Our target was the receiver domain of a two-component response regulator from Zobellia: MSNYKKICIIDDDAIAVFGLKRGLQSMKSIPDPLIYENGLQAIEGFKKMIEEDAELPTFILLDINMPVMGGWDFISQMNEIWPKDKEKPTIYMMTSSISDQDVEKARTFNLEKNYLIKPVFAETLVRILLP

We started from this nanobody: QVQLQESGGGLVQPGGSLRLSCAASGFTGQDAYSSWVRQAPGEGREWVSSIVVQDGSTYYADSVKGRFTIARDNVKNTLYLLMDSLKSDDTAVYYCARHSHTGDSPISWGQGTQVTVSS

Let's look at the site. The target offered nonpolar surface at L40 and I43 on a helix and at P67, V68 and M69 on a loop, amid acidic residues including D12, E37, E44 and E80. Numbering runs sequentially along each chain, without an antibody scheme, and every replacement was in the nanobody. All structures and binding outcomes here were computed; none was measured.

## Positions 52 and 59

The first candidate changed V to L at position 52 and Y to D at position 59, both in CDR2. V52 had rested against target E44, while Y59 had contacted target L40, I43, E44 and M69 and hydrogen-bonded to E44 and K47. The predicted loss was large. No reliable pose emerged; trading a well-packed ring for an acid beside E44 probably hurt, though neither replacement was isolated.

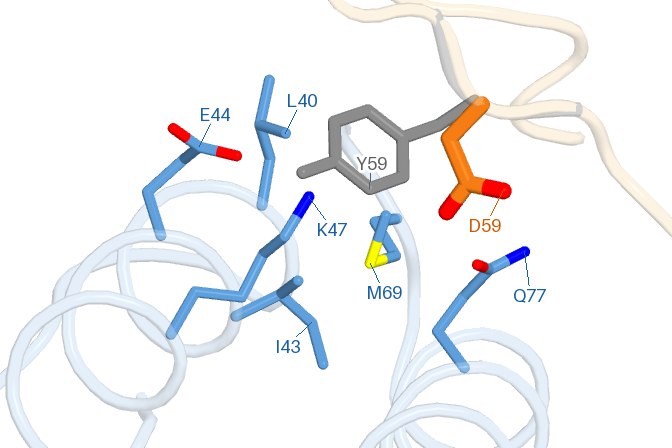
Y (gray) to D (orange) at position 59, overlaid on the earlier pose, with target L40, I43, E44 and K47 in blue. Here and below, any dashes link polar atoms that lie close in one sampled model; the discussion ignores those that don't recur across predictions.

## Position 52

Next came V to E at position 52, again beside target E44. This alone brought a large predicted loss. The binding geometry became uncertain, plausibly because the acids repelled each other.

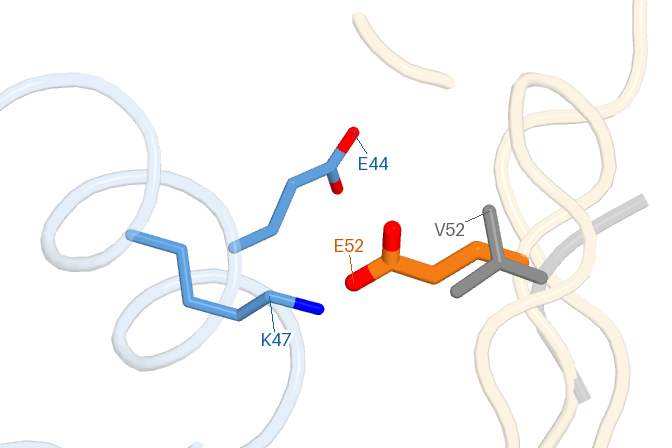
V to E at position 52, with target E44 and K47.

## Positions 50 and 52

S to R at position 50 accompanied V to D at position 52. The old residues had touched target L40 and E44, respectively. A steep predicted loss followed, with no dependable pose. Crowding by arginine, repulsion of aspartate, or both could have been responsible.

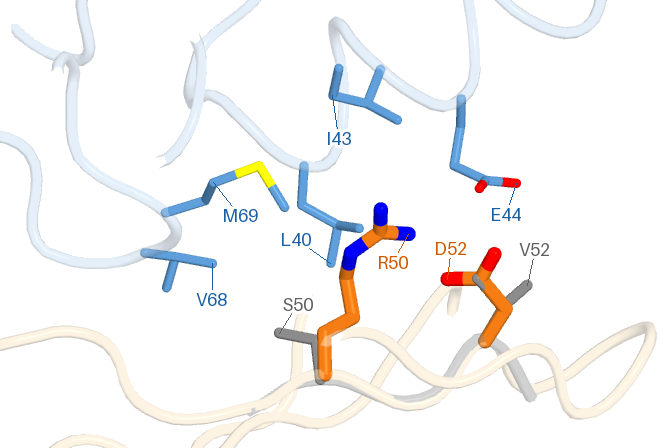
S to R at position 50 and V to D at position 52, overlaid on the earlier pose near target L40 and E44.

## Positions 104 and 107

In CDR3, D to T at position 104 came with I to V at position 107. D104 had grazed target E37, and I107 had leaned on target P67. Predicted binding stayed about level. Threonine still brushed E37, while the shorter valine kept no consistent contact, suggesting that the packing was dispensable here or its loss was offset.

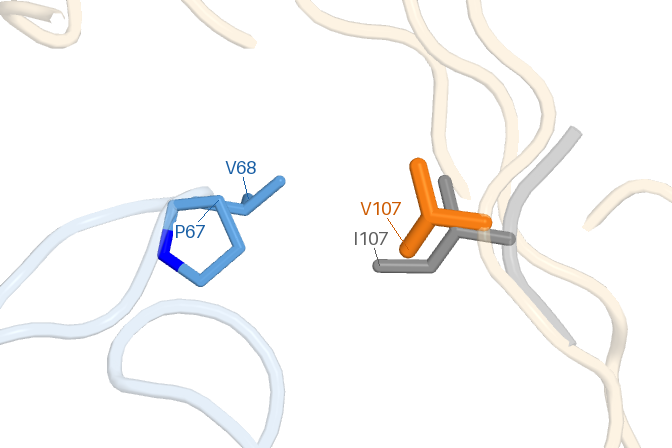
I to V at position 107, with target P67 and V68.

## Position 50

What about S to Y at position 50, where serine had sat against target L40? It produced a large predicted loss, and the nanobody could not be placed reliably. Together with the arginine candidate, this suggested little room for bulk.

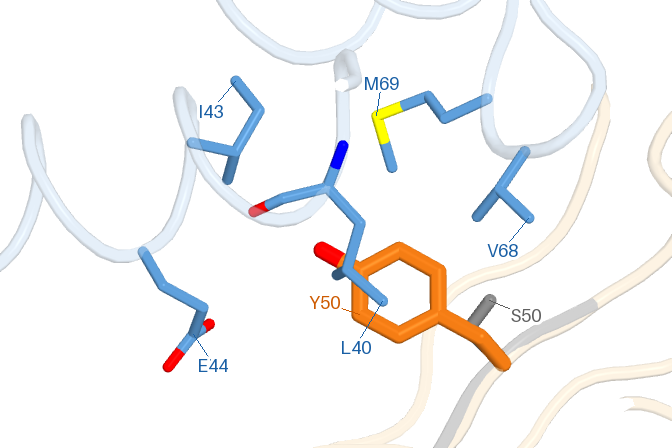
S to Y at position 50, overlaid on the earlier pose near target L40, I43 and M69.

## Position 102

This candidate changed T to S at position 102, which had skimmed target Q41. The prediction hardly moved. Serine brushed target E37 instead, so threonine's methyl group apparently contributed little.

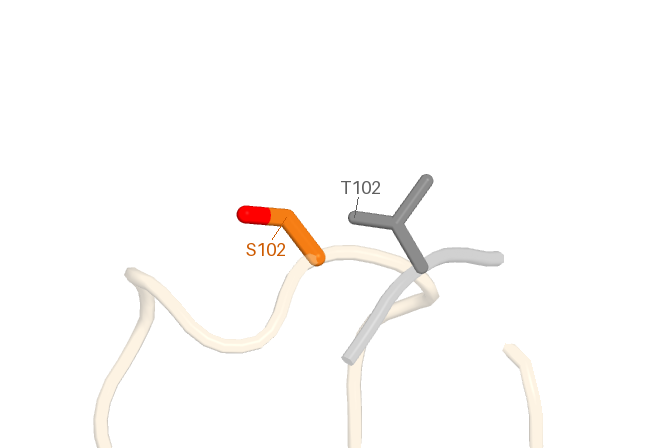
T to S at position 102, with no target residue near enough to show.

## Position 35

In CDR1, S to L at position 35 enlarged a residue that had only just reached target L40 and V68. The result was a predicted loss, without a trustworthy pose. Leucine may have been too large, despite its nonpolar neighbors.

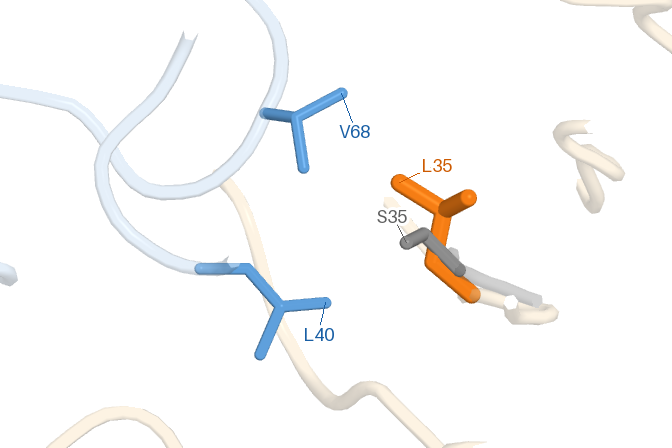
S to L at position 35, with target L40 and V68.

## Positions 103 and 107

G to H at position 103 was paired with I to M at position 107. Glycine had grazed target E37; isoleucine had contacted target P67. Neither gain nor loss was predicted. Histidine hydrogen-bonded to E37, and methionine reached both P67 and V68, so added contacts did not guarantee improvement.

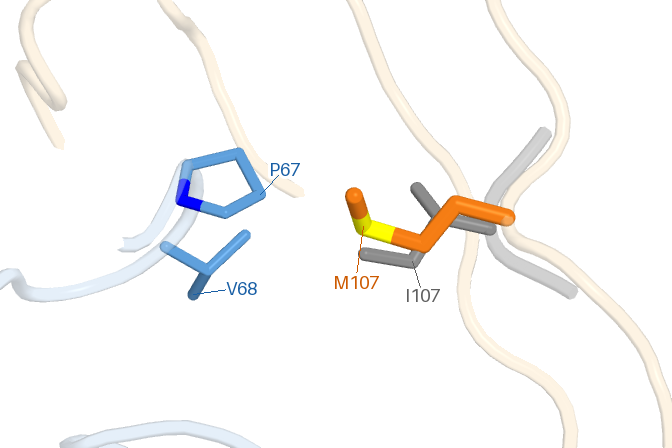
I to M at position 107, with target P67 and V68.

## Position 104

With the starting design still the baseline, D to A at position 104 replaced an acid that had lightly touched target E37. This gave a predicted gain and became the new baseline.

Alanine still only grazed E37, while the nanobody's Y59 and W109 lost packing against target M69 and P67, respectively, so contacts did not explain the gain. Removing a negative charge may have helped. Threonine had removed it too, without a gain, but alongside a second replacement.

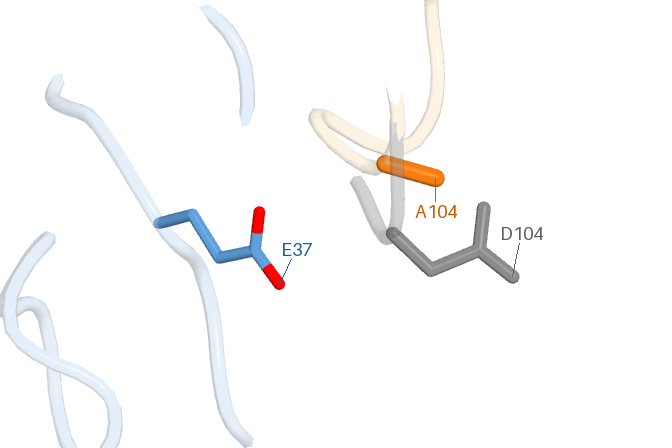
D to A at position 104, with target E37.

## Positions 35 and 99

Keeping A104, the next candidate changed S to H at position 35 and H to A at position 99. S35 had brushed target V68, and H99 had packed against it. The predicted loss was severe, leaving no credible pose. Crowding at 35 or lost packing at 99 could each have contributed.

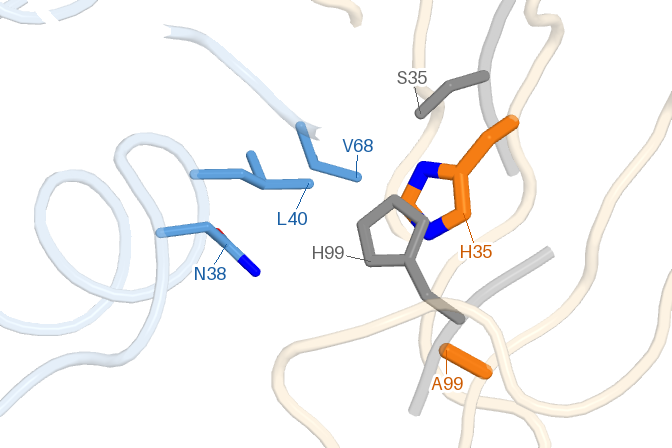
S to H at position 35 and H to A at position 99, with target N38, L40 and V68.

## Positions 59 and 107

Now consider Y to W at position 59 with I to L at position 107. Y59 had lain against target L40, I43, E44 and K47, hydrogen-bonding to E44 and K47, and I107 had met target P67. The pair gave a large predicted loss and no settled pose. Tryptophan's greater size and missing hydroxyl offered a likely reason, although leucine could have shared the blame.

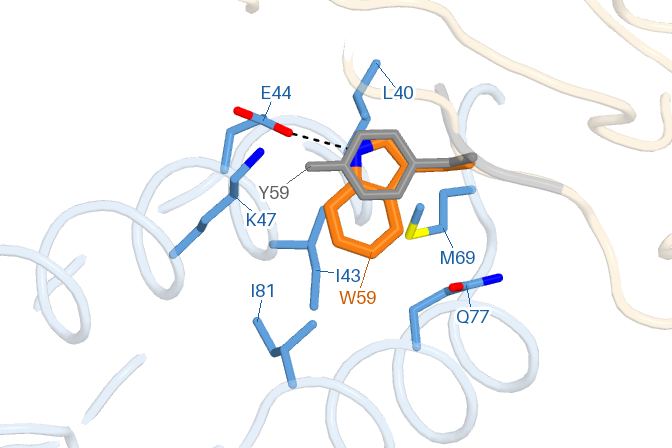
Y to W at position 59, with target L40, I43, E44 and K47.

## Positions 52 and 103

V to N at position 52 came with G to N at position 103. Valine had rested on target E44, and glycine had scarcely reached target E37. A large predicted gain made this the baseline, with both asparagines joining A104.

N52 kept the packing against E44 and hydrogen-bonded to it. N103 nestled against target D12, hydrogen-bonded to the backbone of D12 and E37, and bonded to E37 through its own backbone. Elsewhere in the nanobody, Y33 gained a hydrogen bond to target E44, V37 met target V68, and H101 made a backbone hydrogen bond to target N38. Neutral amides probably suited this acidic surface by donating hydrogen bonds without repulsion, but this candidate could not divide the credit.

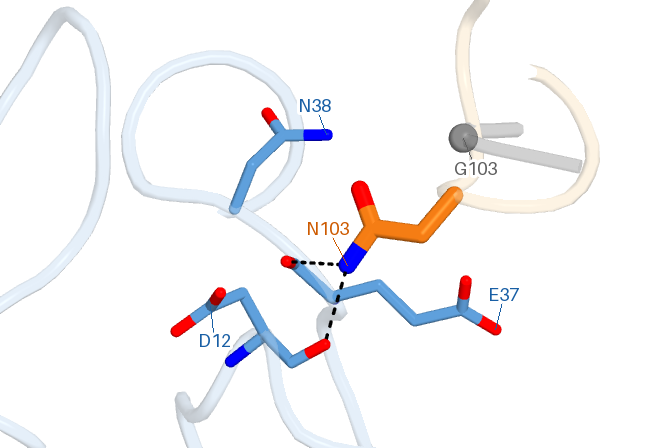
G to N at position 103, with target D12, E37 and N38.

## Positions 103 and 107 again

N to G at position 103 was combined with I to V at position 107. N103 had bonded to target D12 and E37, and I107 had touched target P67. Against the new baseline, the predicted loss was large.

Glycine merely grazed target E37 and Q41, and valine target V68. The nanobody also lost Y33's bond to E44, H101's bond to N38 and T102's packing against E37. Losing the amide seemed the likelier cause, since V107 had appeared in a neutral candidate.

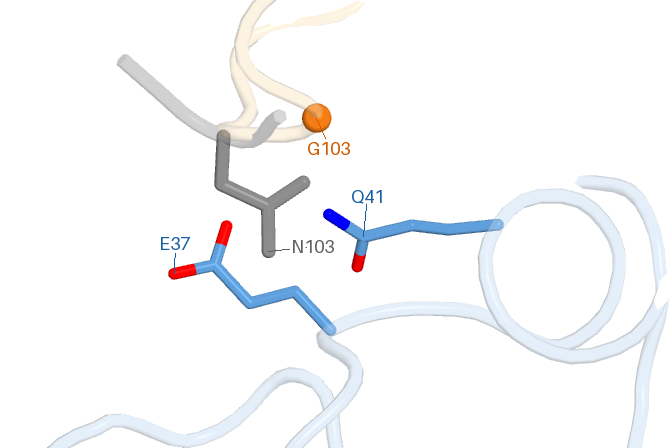
N to G at position 103, with the old binder overlaid on the new pose near target E37 and Q41.

## Position 103

N to P at position 103 changed only that partner of target D12 and E37. It brought a heavy predicted loss. Proline just brushed E37, and although the nanobody's A104 gained a backbone hydrogen bond there, H101 lost its bond to N38 and T102 its packing against E37. Asparagine had probably anchored the loop; proline cannot donate hydrogen bonds and may also have distorted it.

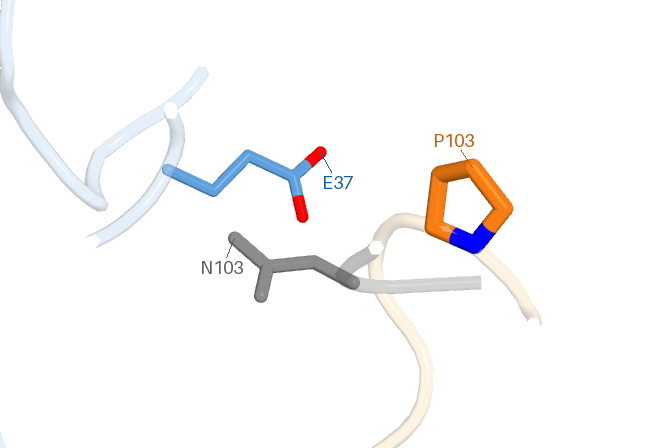
N to P at position 103, with the old binder overlaid on the new pose near target E37.

## Position 101

H to L at position 101 replaced a residue that had lain against target Q41 and made a backbone hydrogen bond to target N38. A loss was predicted. Leucine held no lasting contact, and neighboring T102 stopped packing against target E37, suggesting that histidine had helped seat the loop on this polar patch.

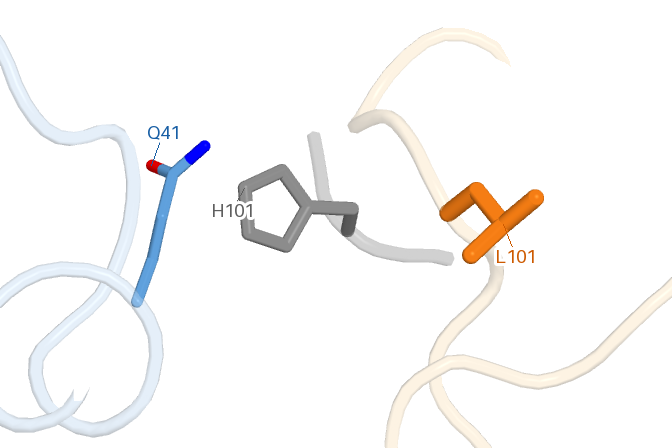
H to L at position 101, with target Q41.

## What the target favored

The best design carried V to N at position 52, G to N at position 103 and D to A at position 104. It showed a large predicted gain over the start and a confidently modelled interface: QVQLQESGGGLVQPGGSLRLSCAASGFTGQDAYSSWVRQAPGEGREWVSSINVQDGSTYYADSVKGRFTIARDNVKNTLYLLMDSLKSDDTAVYYCARHSHTNASPISWGQGTQVTVSS

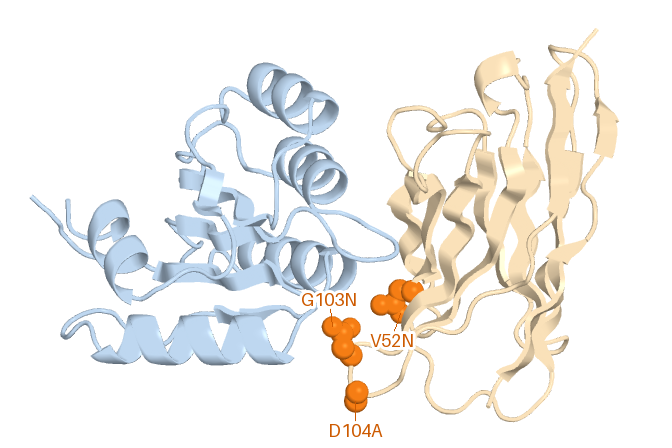
The final complex, with the target pale blue, the nanobody pale orange and side chains differing from the start as orange spheres.

So what should we take away? The predictions favored tyrosines at nanobody positions 33 and 59, packing against target L40 and hydrogen-bonding to E44. They also favored neutral hydrogen-bond donors facing acids: N52 beside target E44 and N103 beside target D12 and E37, with H101 and a small, uncharged A104 nearby.

The nanobody's V37, W47, H99, I107 and W109 covered the target's nonpolar loop, and its K65 formed a salt bridge with target E80, though none of these was varied alone. The predictions argued against acids facing target E44, bulk at nanobody positions 35 and 50, and giving up Y59, H101 or N103.